# Side-chain substitutions at a nanobody interface with a GAF domain

A protein surface rich in charged residues poses a chemical problem: each charge buried by a binder loses its surrounding water and needs a suitable partner in return. The site studied here, on a GAF domain protein from the Terrabacteria group, mixed many acidic residues with a few basic and hydrophobic ones. All structures and effects on binding were computed, and none was measured.

Target sequence: MSMIAYIGFNFPIKRNEGDVEHEYEVDYVCPDAEHLNIVKQKHFTTPYIFEILQFANPIWELTDYNKAYSPHNYEKSKKNFLDLCHSLKELLPKGDICEIYICWDGEENEDLEVELKINLNDLQIEAIEIYEKCFIRVEN

Starting nanobody sequence: QVQLVESGGGLVQAGGSLRLSCAASGFTLKRQIIYWYRQAPGKEREWVAAIRGNGGSTEYADSVKGRFTISRDNAKNTVYLQMNSLKPEDTAVYYCYVFRRRDYWGQGTQVTVSA

Here is the predicted structure of the unmutated complex.
Amino acid sequence: MSMIAYIGFNFPIKRNEGDVEHEYEVDYVCPDAEHLNIVKQKHFTTPYIFEILQFANPIWELTDYNKAYSPHNYEKSKKNFLDLCHSLKELLPKGDICEIYICWDGEENEDLEVELKINLNDLQIEAIEIYEKCFIRVEN
Amino acid sequence: QVQLVESGGGLVQAGGSLRLSCAASGFTLKRQIIYWYRQAPGKEREWVAAIRGNGGSTEYADSVKGRFTISRDNAKNTVYLQMNSLKPEDTAVYYCYVFRRRDYWGQGTQVTVSA
């Protein structure tokens, strides 16, 4: 059983091409059609939905547990999340949003438990923990 | 309907203590992150503290670290801000805040710290 990060945009995006591979980069891939429909209907207001493919130290490891018991992995996941936020700040028009939802594969229809909002122009990374059933509204 | 109600503000001398409460209704705290903000006269609203997760992880603005403690009681659906060693510069209206599909702010509670 694996975790999935979904991301939704108000516009179609150009996906990353295969020539770039780094521990700290993400790719946006098309989700399974059934899961896409569930996430779109239940959790998102944004119509262009992708999975975030993460090669190492995924953003759902940005947890209080890892901060305490695996701090080097926590710092890597923190860096990866900050890199994602930087990429989103360049990608999103001013005043636009995107939405992120984290869940276990097959649990897309579960109710979310935590909601948070991130302003890309005033990022408060130390107050953020990311795990399953977490919804994030990202504003630029 | 989500609602946040602050209480516990008042007038206190420098060096004193106050405990603020934020009673939440319309949702269950559980793992939801809850924030305290404050706004001094003539200044922008500023973040003070946050509490998240079942373990009660906390974060603080540098200006209040070591003096303020945020906590939660999920059975009472309430978040607290214990403010010790208060300074005149802590004088502000204190707000609790949560994001649940939209921003929800309490109406605030006044804290006044006299010299």

Residues were numbered sequentially along each chain, not by an antibody scheme. Each variant was made from, and compared with, the best design so far, termed the parent.

## R100K

For binding to the target, R100K was predicted to be strongly detrimental. In the parent, R100 of CDR3 formed a salt bridge with target E115, whereas the lysine variant could not be placed reliably. Since the charge was conserved, arginine's reach or its broader hydrogen-bonding group may have mattered.

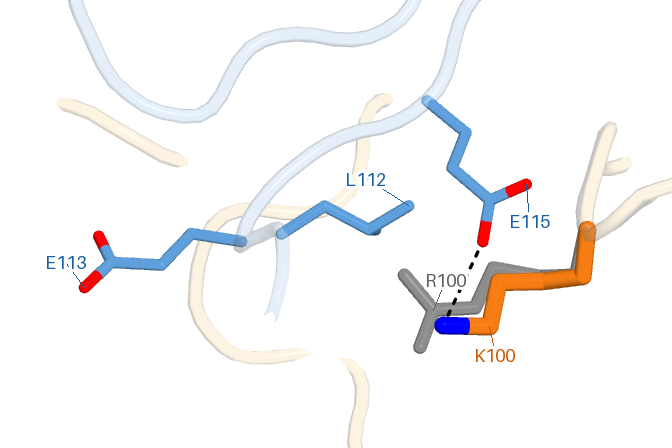
R100K beside target L112, E113 and E115, with the old side chain gray, the new one orange and target residues blue. These views use one predicted model apiece and draw its polar contacts as dashes; the text counts only contacts that most of the models share.

## S57D

The model suggested that S57D left affinity lower than before. S57, in CDR2, had lain against target D64 and hydrogen-bonded to it. No dependable complex emerged with aspartate, plausibly because two carboxylates would repel each other.

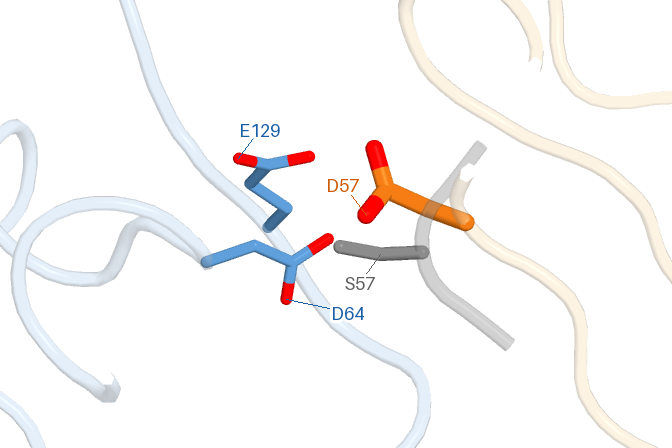
S57D with target D64 and E129.

## R31P and F99E

The variant combining R31P and F99E was expected to bind far less strongly than the parent. R31, in CDR1, had formed salt bridges with target E113 and E132, while F99, in CDR3, had rested on target E115, L116, K117 and R137. Both a positive charge and an aromatic ring were removed, and the binding mode became uncertain; their effects could not be separated.

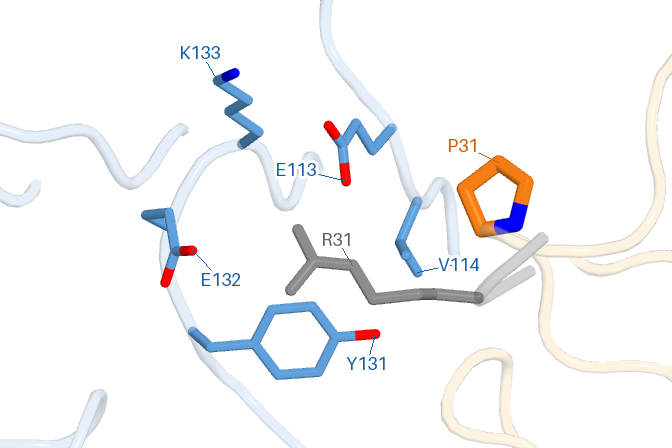
R31P overlaid on the parent's pose, with target E113, V114, Y131, E132 and K133.

## F99D

With F99D alone, the modelled hold on the target became much looser. Again no trustworthy pose was found. A short, charged aspartate probably could not replace the ring's cover over target L116 and the aliphatic stems of its neighbours.

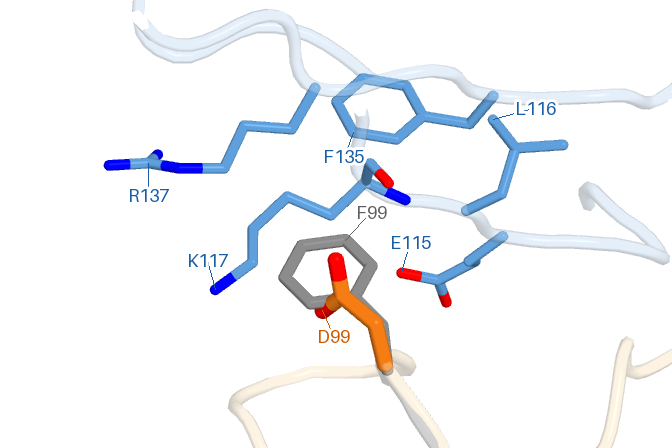
F99D overlaid on the parent's pose, with target E115, L116, K117, F135 and R137.

## I34M and R52S

Together, I34M and R52S strengthened predicted binding. Position 34, in CDR1, made no lasting target contact with either side chain. In CDR2, R52 had formed salt bridges with target D64 and E129 and hydrogen bonds to the target backbone. Serine gave these up, but hydrogen-bonded to D64 and still lay against target A127 and E129.

Elsewhere, binder I33 reached target I128, framework W47 met target Q124, and the binder's G56 backbone bonded to target D64. The smaller side chain may have allowed a closer fit, although neither substitution was tested alone. This variant became the parent.

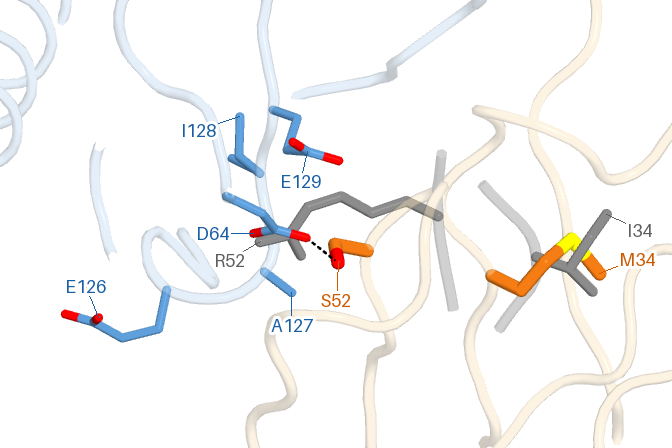
R52S and I34M, with target D64, E126, A127, I128 and E129.

## Y35W and G55P

The computed consequence of Y35W with G55P was a large loss in binding. Both positions, in CDR1 and CDR2 respectively, had only grazed the target. W35 now hydrogen-bonded to target Q124, and P55 pressed against target D64. However, binder R31 lost its salt bridge to target E132, and binder I33 and S52 lost packing against target I128 and E129. Added bulk or a stiffer loop may have displaced these contacts.

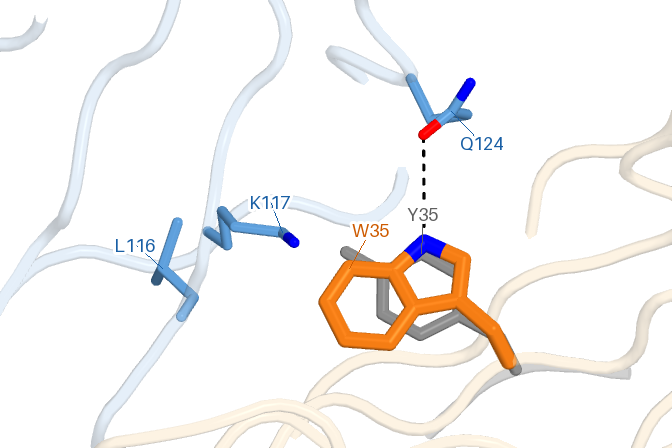
Y35W with target L116, K117 and Q124.

## N54S

N54S was predicted to be beneficial. The CDR2 asparagine had merely rested against target D64. Serine hydrogen-bonded to that carboxylate and, through its backbone, to target E129, although a backbone bond from binder S57 to D64 disappeared. A short hydroxyl side chain seemed well suited to this acidic spot, and the substitution was carried forward in the new parent.

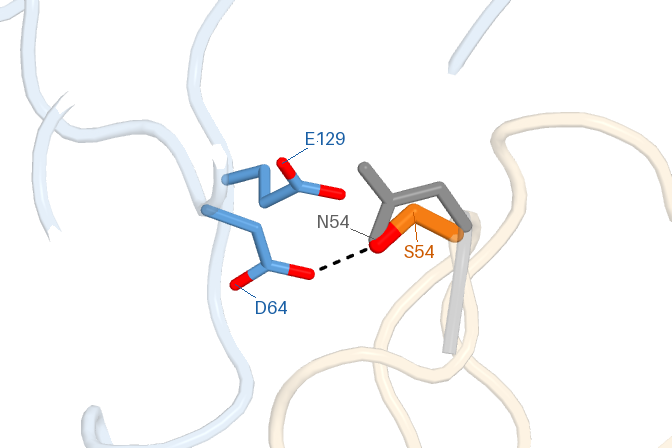
N54S with target D64 and E129.

## R31Y and R100L

According to the model, R31Y with R100L left affinity far lower than before. Y31 lay against target E113 and V114 but could not reproduce arginine's salt bridges. L100 only brushed target E115, losing both that salt bridge and a hydrogen bond to the target E113 backbone. Removing two cations from an acidic patch was the likely cause, in unknown proportions.

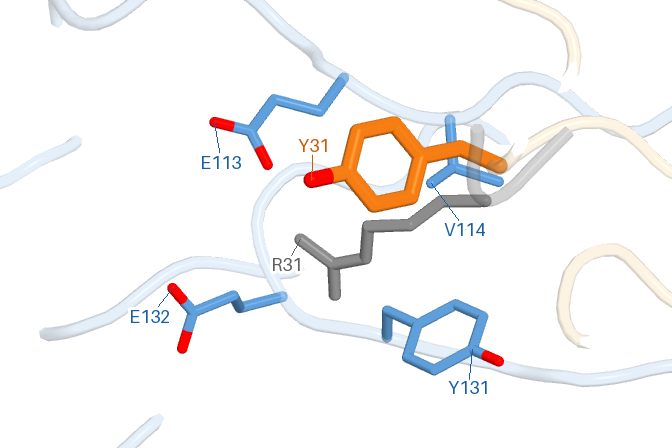
R31Y with target E113, V114, Y131 and E132.

## R101M

In the calculations, the R101M variant bound much less strongly than the parent. R101, in CDR3, had bonded to target E115 through its backbone, which methionine could also do, yet no convincing complex was obtained. The contacts did not explain this, though the lost positive charge may have contributed.

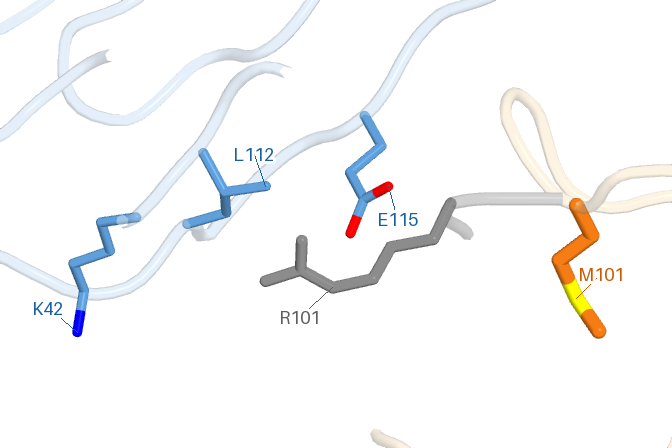
R101M overlaid on the parent's pose, with target K42, L112 and E115.

## R31Y and Y97D

Pairing R31Y with Y97D greatly loosened the predicted hold on the target. The variant lacked the arginine that had bridged target E113 and E132, and carried a new acid where Y97 of CDR3 had skimmed target K117. Its placement was unresolved, and either substitution could have been responsible.

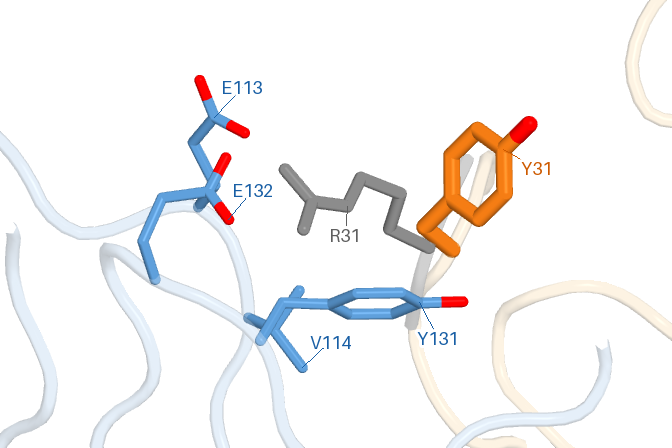
R31Y overlaid on the parent's pose, with target E113, V114, Y131 and E132.

## D103L

D103L sharply weakened modelled binding. The CDR3 aspartate had formed a salt bridge with target K117. Leucine still touched the lysine but could not pair with its charge, suggesting that nonpolar contact was a poor replacement here.

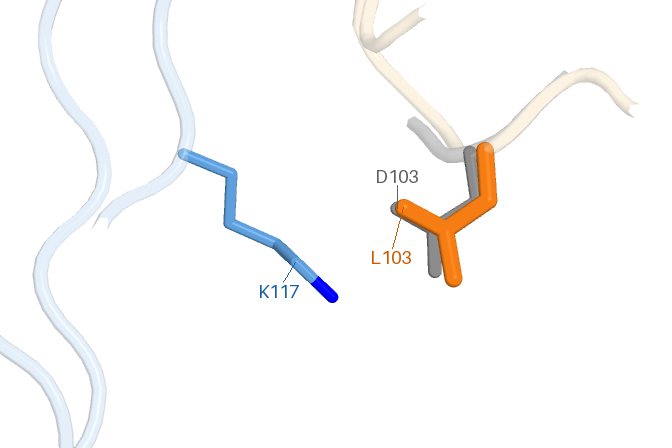
D103L with target K117.

## F99W

For complex formation, F99W brought a predicted loss. Tryptophan covered the same target residues as phenylalanine, E115, L116, K117, F135 and R137, and several hydrogen bonds appeared elsewhere. The contacts therefore offered no explanation, although the larger ring may have fitted less comfortably. The penalty was smaller than for aspartate, consistent with a preference for a hydrophobic ring.

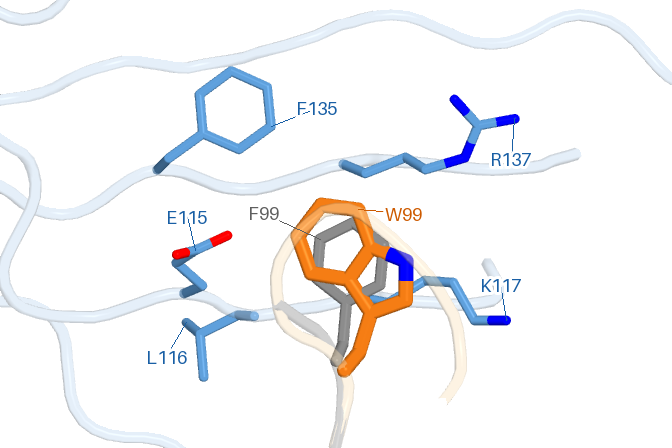
F99W with target E115, L116, K117, F135 and R137.

## G55S and Y97M

The combination of G55S and Y97M was computed to be highly detrimental. Serine, like glycine, scarcely met target D64, while methionine lost tyrosine's faint contact with target K117. Binder G53 and S54 even gained hydrogen bonds to target E129. These small differences did not account for the result; loop shape or packing within the nanobody may have suffered.

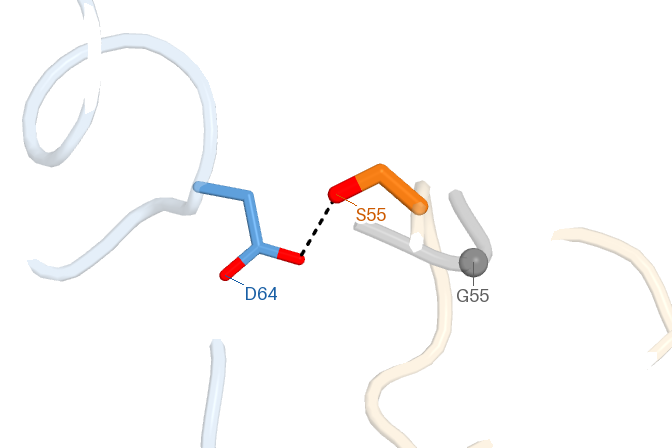
G55S with target D64.

## S54T

The model suggested that S54T left affinity about where it was. Threonine preserved the hydrogen bond to target D64 but not the backbone bond to target E129, while binder R31 gained bonds to target Y131 and E132. Either small hydroxyl residue appeared acceptable, and the parent kept its serine.

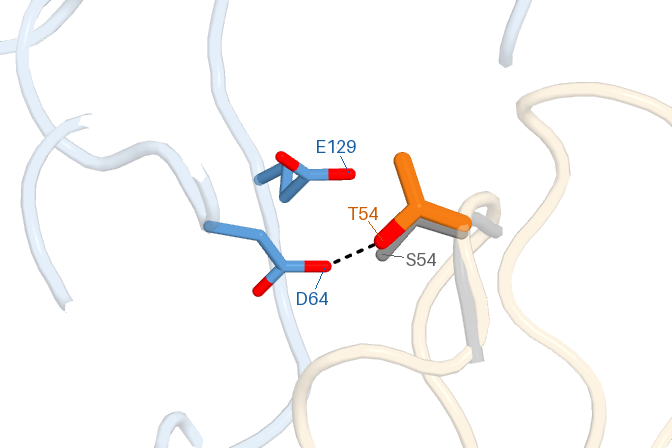
S54T with target D64 and E129.

## R31M and S54N

The variant carrying R31M and S54N was expected to bind far more weakly than the parent. M31 stayed against target V114 and Y131 but formed neither salt bridge. N54 returned to simple packing on target D64, undoing the earlier gain. That gain had been more modest than this loss, so removing the arginine probably contributed too.

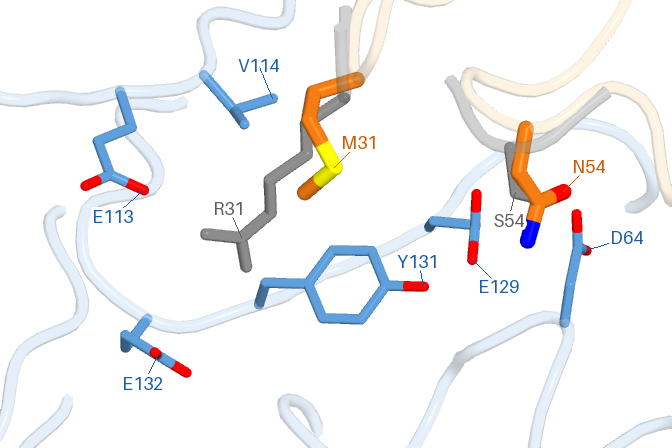
R31M and S54N with target D64, E113, V114, E129, Y131 and E132.

## I33E

I33E greatly weakened predicted binding. The CDR1 isoleucine had nestled against target L116, A127 and I128. Glutamate kept the first two contacts but lost I128, and new hydrogen bonds elsewhere did not compensate. Placing a carboxylate against this nonpolar patch probably carried a heavy desolvation cost.

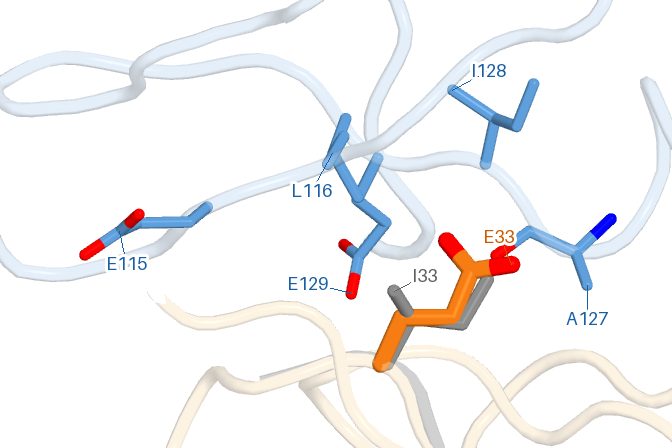
I33E with target E115, L116, A127, I128 and E129.

## The resulting design and the target's preferences

The best design carried I34M, R52S and N54S. It was predicted to bind far better than the starting nanobody, with moderate confidence in the modelled interface.

Final nanobody sequence: QVQLVESGGGLVQAGGSLRLSCAASGFTLKRQIMYWYRQAPGKEREWVAAISGSGGSTEYADSVKGRFTISRDNAKNTVYLQMNSLKPEDTAVYYCYVFRRRDYWGQGTQVTVSA

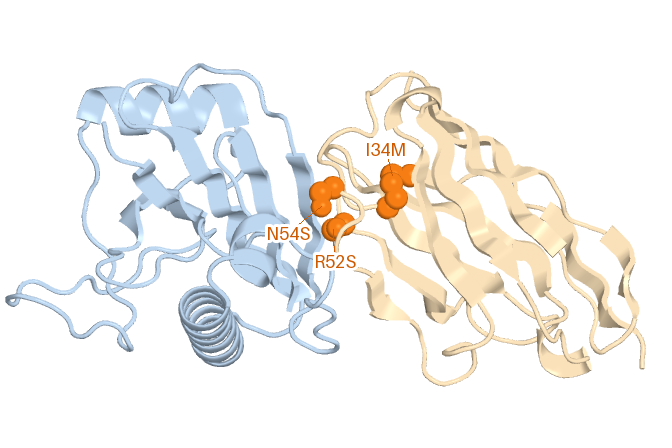
The final complex, with the target pale blue, the binder pale orange and side chains differing from the start as orange spheres.

The predictions favored charge pairing along the target's E113 to K117 stretch: binder R100 against target E115, binder D103 against target K117, and binder R31 against target E113 and E132, although R31 was never changed alone. Arginine was also preferred to methionine at binder position 101. Around target L116, they favored hydrophobic side chains, with isoleucine at binder position 33 and phenylalanine, ahead of tryptophan, at 99.

Near target D64 and E129, small hydroxyl side chains fared best: serine at binder position 57, serine or threonine at 54, and serine at 52, the last tested only alongside I34M. The predictions disfavored acids at binder positions 33, 57 and 99, lysine at 100, and nonpolar replacements for salt-bridging residues. Paired changes involving binder Y35, G55 or Y97 also fared poorly, so slight contact with the target did not mark a position as free to vary.